Side-chain swaps in a nanobody against an Entamoeba histolytica FERM domain-containing protein

A strand lysine, paired with acidic side chains of the starting nanobody, marked the site on the target, a FERM domain-containing protein from Entamoeba histolytica. All structures and binding outcomes here were computed, with no measurements behind them.

Target sequence: MTKVVTMRIRFPKTYPVIYKTLRVDGELTVKASIEFIAEALHMPPEDGIGLYLPSAKKWLDNGTTLATYQEDIGEEVCLIHF

Starting binder: EVQLVESGGGLVQPGGSLRLSCAASGRTDNIDTMGWYRQAPGKGRELVAGIQAADGATGYADSVKGRFTISRDNAKNTLYLQMNSLRPEDTAVYYCAFDDIIIIRPGPDYYKYWGQGTLVTVSS

Computed backbone of the complex, before any changes:
Amino acid sequence: MTKVVTMRIRFPKTYPVIYKTLRVDGELTVKASIEFIAEALHMPPEDGIGLYLPSAKKWLDNGTTLATYQEDIGEEVCLIHF
Amino acid sequence: EVQLVESGGGLVQPGGSLRLSCAASGRTDNIDTMGWYRQAPGKGRELVAGIQAADGATGYADSVKGRFTISRDNAKNTLYLQMNSLRPEDTAVYYCAFDDIIIIRPGPDYYKYWGQGTLVTVSS
């Protein structure tokens, strides 16, 4: 059974979208997920960008799998610079 | 598959208003976001306004905030852009886009559907 993490992401102004709903393989790390998101939107890879949970006021750790955070993920996740 | 047709472009004086329409046909049940983009001559295509299908959340480029309003009519499957207080720098071809959710497994899969565009010229 593949664990799928669904999240709604708010993007920085430099991205060609404002919000997107994502269904992500939960076995991916946060870092890998960010890289694939950028690839999907034809954006260059960036250092200093991460996933932030505004509801929990918490940054997701780059080395941790998305599935680990599934219970913490709420309605909105932000892709932003530190 | 989704087909999009824009209309409502034209020539307008500075300070004027236009309302763009984007009629969608085909399968729209998986559409996550809808938006308006514009491309001025010699420039890249830029996002102007977007709206989420699920809850109607909107966002705008800073250059159009307070002047442009994105909206939709679910019954007609139509996206609108109301453009007020138009300026010469708003001159561009305007495109609507509808797109599905992004699926990552592990590589990304992302479909975006575009219309053919409608020209807006703001000139005295």

Numbering runs sequentially along each chain, without an antibody scheme. The lysine was target K20. Beside it, the binder's CDR3 paired backbone to backbone with target T21, R23 and D25 and covered the helix bearing F36 and A40. Each mutant carried swaps in the best binder so far, called the template.

The first mutant combined I103D and P106G in CDR3. I103 had grazed target R23, and P106 had rested on target L28 and F36. The pair was expected to weaken the complex. No reliable pose emerged, though glycine plausibly removed both a nonpolar contact and the loop's stiffness.

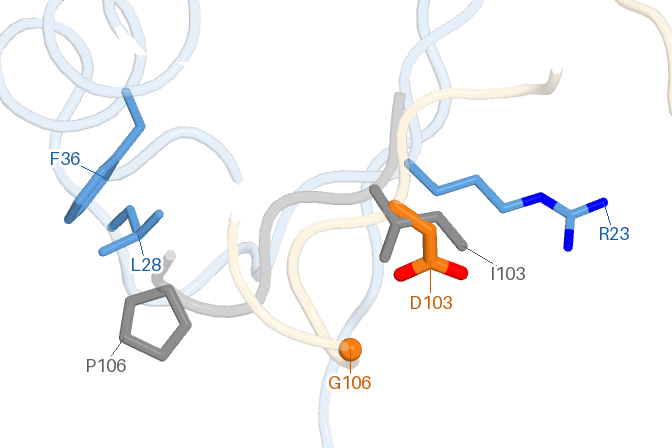
I103D and P106G overlaid on the template pose near target R23, L28 and F36, with old side chains gray, new ones orange and target residues blue. In every panel, a dashed line is a polar contact in that particular model; the discussion ignores those that don't recur across predictions.

T33I in CDR1 came with D99E in CDR3. T33 had brushed target Y19 and K20, and D99 had formed a salt bridge with K20. Carrying both, the binder was predicted to bind better and became the template. I33 packed against target V17 and K20, while E99 kept the bridge. Framework L47 gained target Y15 and P16, and binder D55 traded its bridge with target R8 for a hydrogen bond to Y19. Added nonpolar contact may have helped, but neither swap was tested alone.

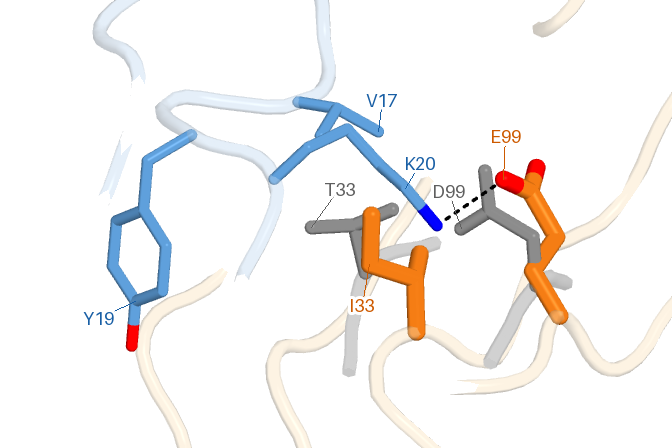
T33I and D99E with target V17, Y19 and K20.

D32W in CDR1 accompanied G59N in CDR2. D32 had bridged to target K20 and hydrogen-bonded to T21, whereas G59 had scarcely met target P16. In the model, this mutant engaged the target far less strongly than the template did. Its placement was uncertain, but tryptophan probably could not reproduce the aspartate's polar bonds.

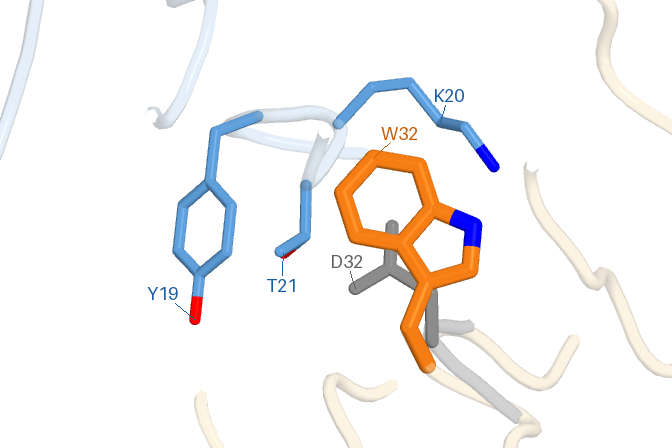
D32W overlaid on the template pose near target Y19, K20 and T21.

A53V changed a CDR2 residue with no steady target contact, while P106G again removed the ring lying on target L28 and F36. These swaps were expected to weaken the complex greatly, and gave no dependable pose. The recurrence cast suspicion on P106G without isolating it.

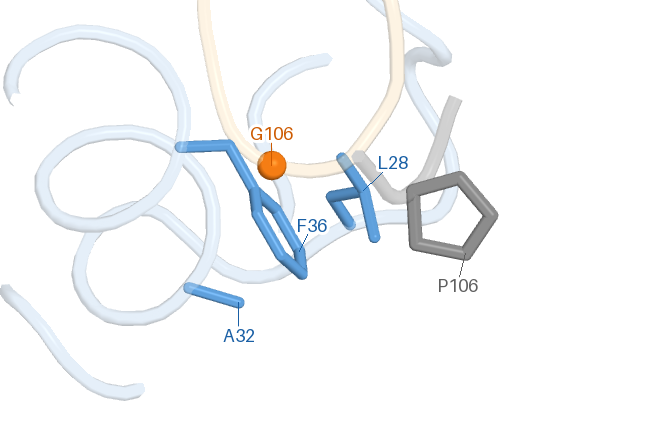
P106G overlaid on the template pose near target L28 and F36.

I104A shortened a CDR3 residue that had packed against target V24, F36 and I37 while its backbone bonded to R23 and D25. With this swap alone, the binder was predicted to bind far worse than the template. It could not be placed confidently; alanine was probably too small to fill this hydrophobic patch.

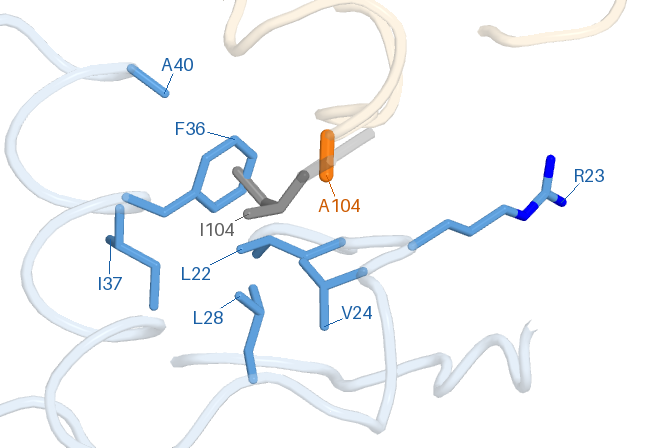
I104A with target V24, F36, I37 and their neighbours.

Q52Y replaced a CDR2 glutamine that had lain against target Y19 and bonded to its backbone, and I104L reshaped the side chain on target V24, F36 and I37. The mutant's computed engagement fell far below the template's, with no clear pose. Leucine's different branching or tyrosine's bulk could have spoiled the fit.

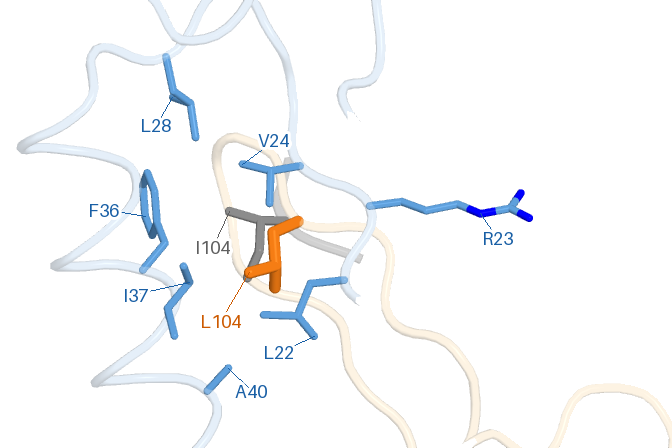
I104L with target V24, F36, I37 and their neighbours.

E99R reversed the charge facing target K20, and P106V replaced the proline on target L28 and F36. A much weaker complex was expected. The geometry remained unresolved, but repulsion between arginine and lysine was a likely contributor.

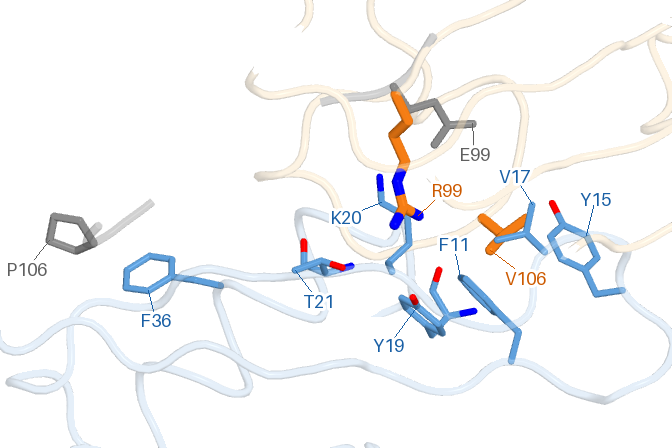
E99R and P106V overlaid on the template pose near target K20 and F36.

Y110D altered a CDR3 tyrosine that only skimmed target K20 in the template. Carrying it, the binder was predicted to bind worse. D110 made no lasting contact, and binder P108 lost its packing against target F36, E39 and A40, suggesting that the tyrosine had helped hold the loop against the helix.

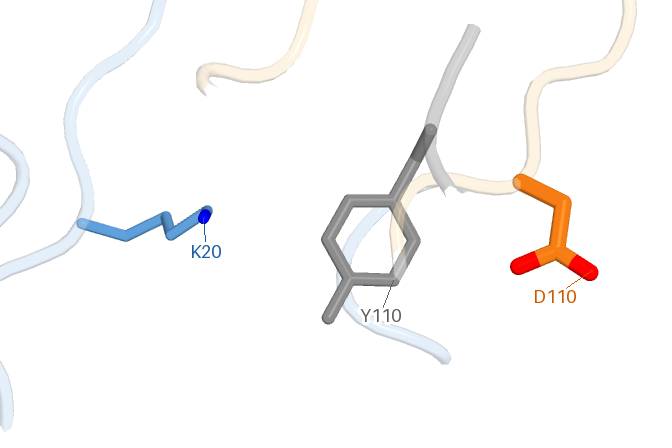
Y110D with target K20.

A57S in CDR2 was paired with I103R. A57 had lightly touched target I18, and I103 by now lay against target R23. The modelled mutant engaged the target much less strongly than the template did. No trustworthy pose resulted, although setting one arginine beside another may have caused repulsion.

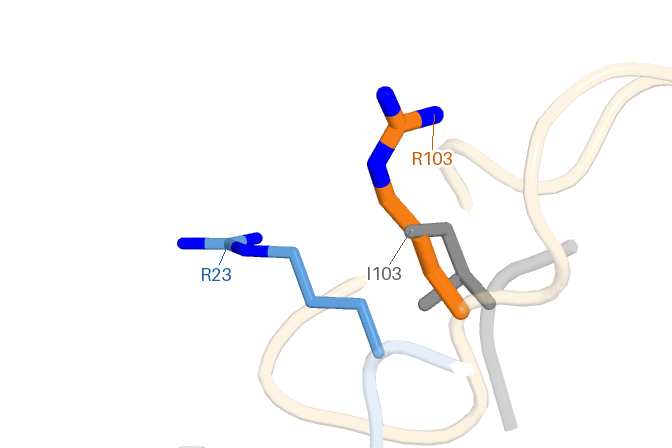
I103R with target R23.

D32Y replaced the aspartate bonded to target K20 and T21, and Y110Q the tyrosine grazing K20. Together they were expected to weaken the complex severely. New contacts could not be assigned; lost hydrogen bonds and reduced loop support were both possible causes.

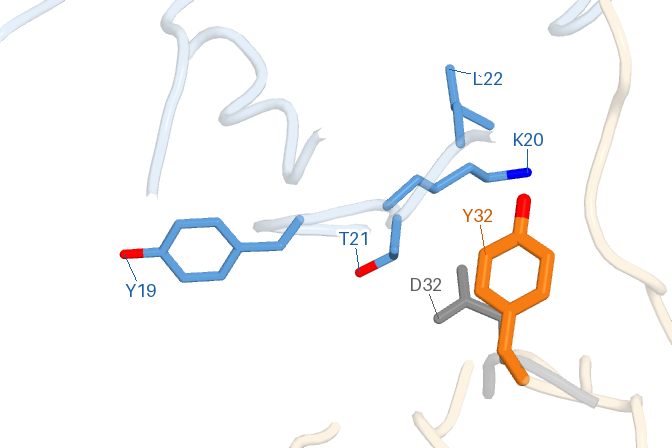
D32Y with target Y19, K20, T21 and L22.

D100G and I101V trimmed adjacent CDR3 residues. The D100 backbone had hydrogen-bonded to target K20, and I101 had covered target T21, L22 and R23. With both swaps, the binder was predicted to bind better and became the template. V101 kept those contacts, G100 had no steady partner, and binder D32 lost its bridge to target K20. The contacts did not explain the gain.

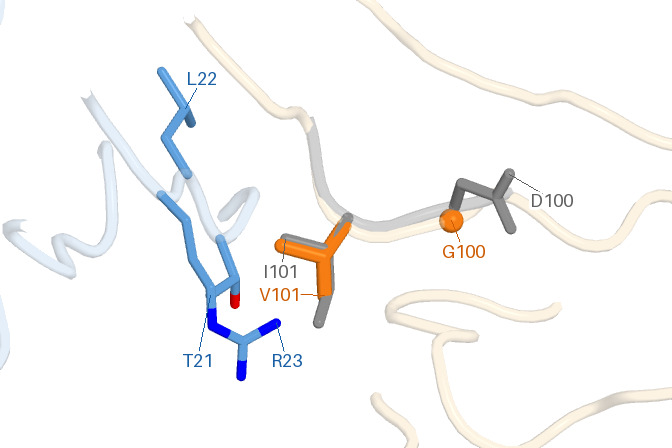
D100G and I101V with target T21, L22 and R23.

A57R put a long, positive side chain where alanine had just reached target I18. This mutant engaged the target more strongly in the prediction and was carried forward. R57 lay along target I18 and Y19 and formed a salt bridge with E76. These additions apparently outweighed the like charge of nearby target R8.

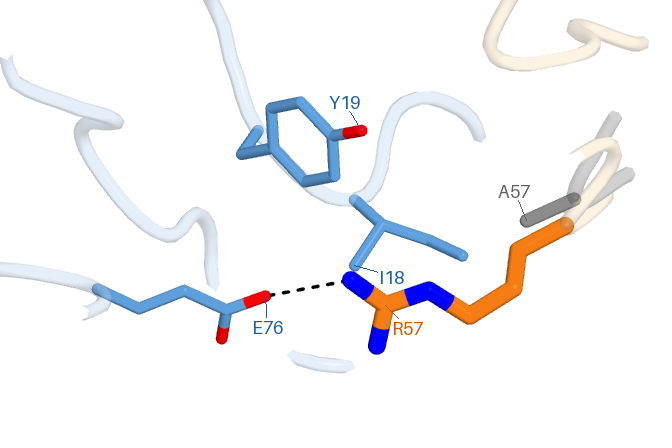
A57R with target I18, Y19 and E76.

R57P and E99T replaced the salt-bridge partners of target E76 and K20, respectively. The combination was expected to leave the complex far weaker, and no credible pose was found. Neither new side chain was charged, so the loss of both bridges offered a reasonable explanation.

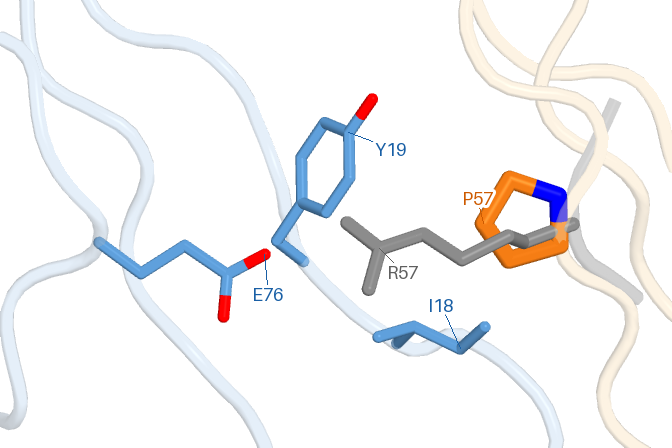
R57P overlaid on the template pose near target I18, Y19 and E76.

D55E lengthened the CDR2 acid that had hydrogen-bonded to target Y19. Carrying it, the binder was predicted to bind worse than the template. E55 bridged to target R8, and binder P108 and Y110 gained target F36 and A40, respectively. However, binder R57 lost target I18 and E76, which probably cost more than the new contacts returned.

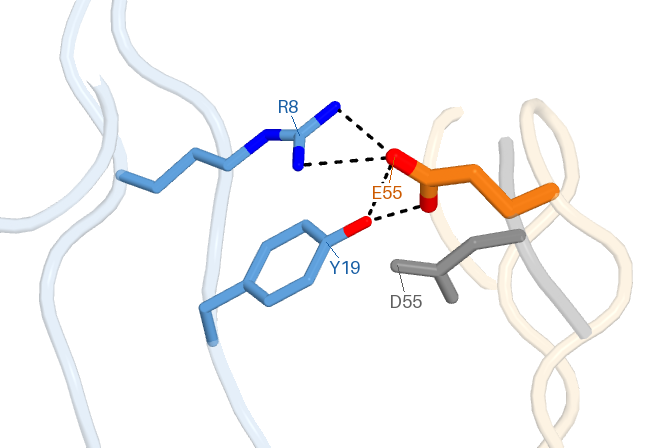
D55E with target R8 and Y19.

Q52I and R57N changed CDR2 residues that had both rested on target Y19, with R57 also reaching target I18 and E76. The mutant's modelled engagement was far weaker than the template's. No pose was secure, but losing the glutamine's hydrogen bond, the arginine's salt bridge or both could account for this.

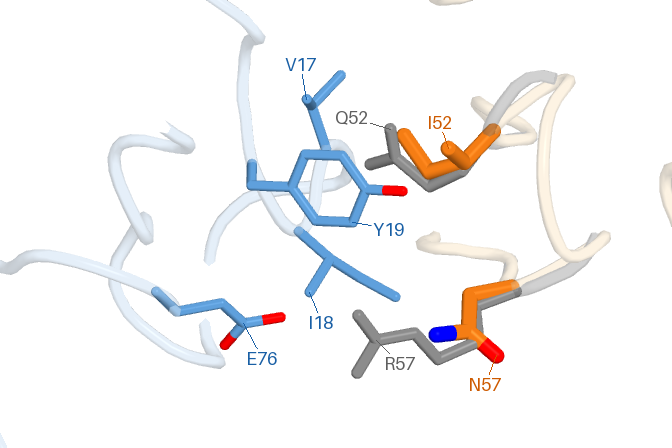
Q52I and R57N overlaid on the template pose near target I18, Y19 and E76.

D32E extended the acid bonded to target T21, and Y110F removed the hydroxyl from a tyrosine now hydrogen-bonded to target H42. The swaps were expected to weaken the complex sharply. Without a reliable pose, the cause stayed open between altered reach at position 32 and the missing hydroxyl.

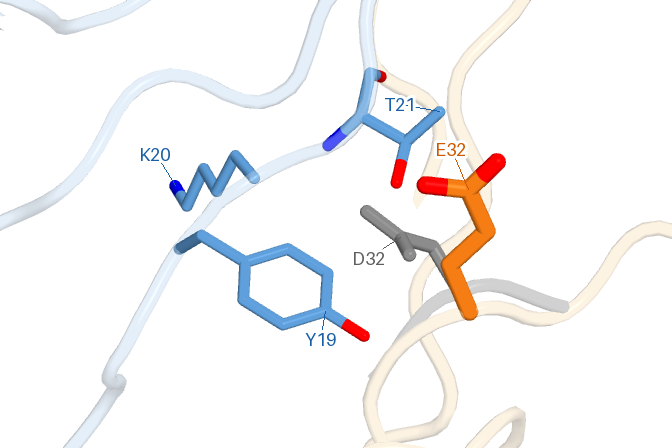
D32E overlaid on the template pose near target Y19, K20 and T21.

V101Y and P108K altered CDR3, where V101 had touched target T21 and R23, and P108 target E39 and A40. With them, the binder was predicted to bind far worse than the template. Y101 retained the valine's partners, but K108 found no steady contact and binder P106 left target L28 and F36. The loop seemed to have lifted off the helix, through either swap or both.

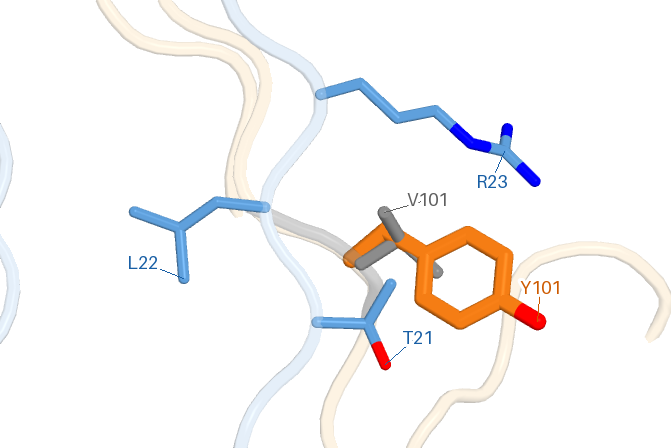
V101Y with target T21, L22 and R23.

D32G removed the side chain bonded to target T21, and I104V shortened the one on target V24, F36 and I37. As computed, this mutant engaged the target far less strongly than the template did and had no settled pose. Lost hydrogen bonds and looser packing may each have contributed.

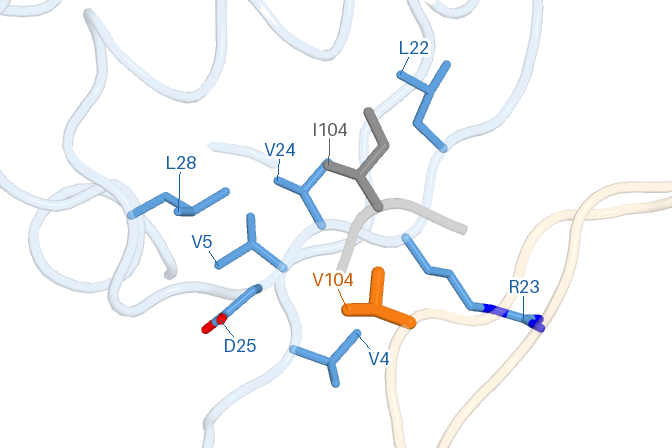
I104V overlaid on the template pose near target R23, V24 and D25.

D32V set a nonpolar residue in place of the aspartate on target T21, while E99D restored the shorter partner of target K20. A greatly weakened complex was expected, and its arrangement was unclear. D99 had made the salt bridge in the starting design, so D32V seemed the likelier cause, though it was not isolated.

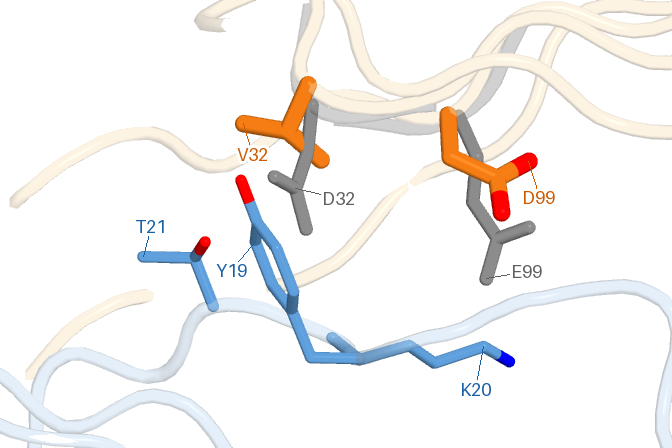
D32V and E99D overlaid on the template pose near target Y19, K20 and T21.

The best design overall carried T33I, A57R, D99E, D100G and I101V. It was predicted to bind far better than the starting nanobody, with moderate confidence in the modelled interface.

Final binder: EVQLVESGGGLVQPGGSLRLSCAASGRTDNIDIMGWYRQAPGKGRELVAGIQAADGRTGYADSVKGRFTISRDNAKNTLYLQMNSLRPEDTAVYYCAFEGVIIIRPGPDYYKYWGQGTLVTVSS

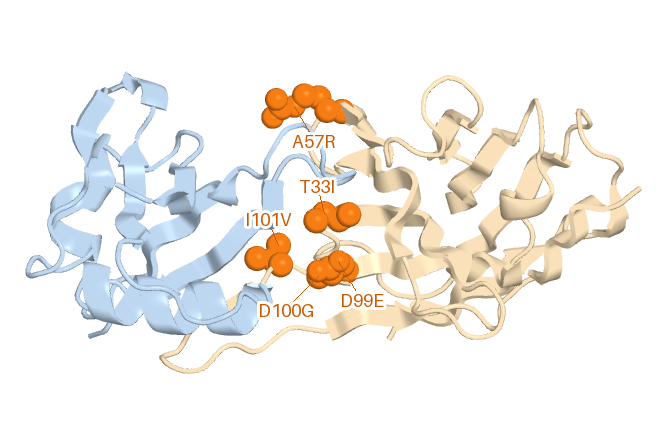
The whole final complex, with the target pale blue, the binder pale orange and side chains that differ from the start as orange spheres.

The predictions favored a hydrophobic CDR3 that paired with the target strand through the backbones of I102 and I104, with V101 and I103 lying against target R23. The clearest side-chain preference was for isoleucine over alanine at 104, against target V24, F36 and I37. The favored loop also kept P106 and P108 on the target helix and Y110 as an apparent support.

Around this core, the predictions favored binder D32 bonded to target T21, Q52 and D55 on target Y19, and R57 reaching target E76. Binder I33 and E99, both contacting target K20, were favored only as a pair, as were G100 and V101. Single swaps argued against alanine at 104, aspartate at 110 and glutamate at 55. Paired swaps argued, less conclusively, against replacing D32, Q52 or either of those prolines, putting a charge at 103, or removing the acid at 99.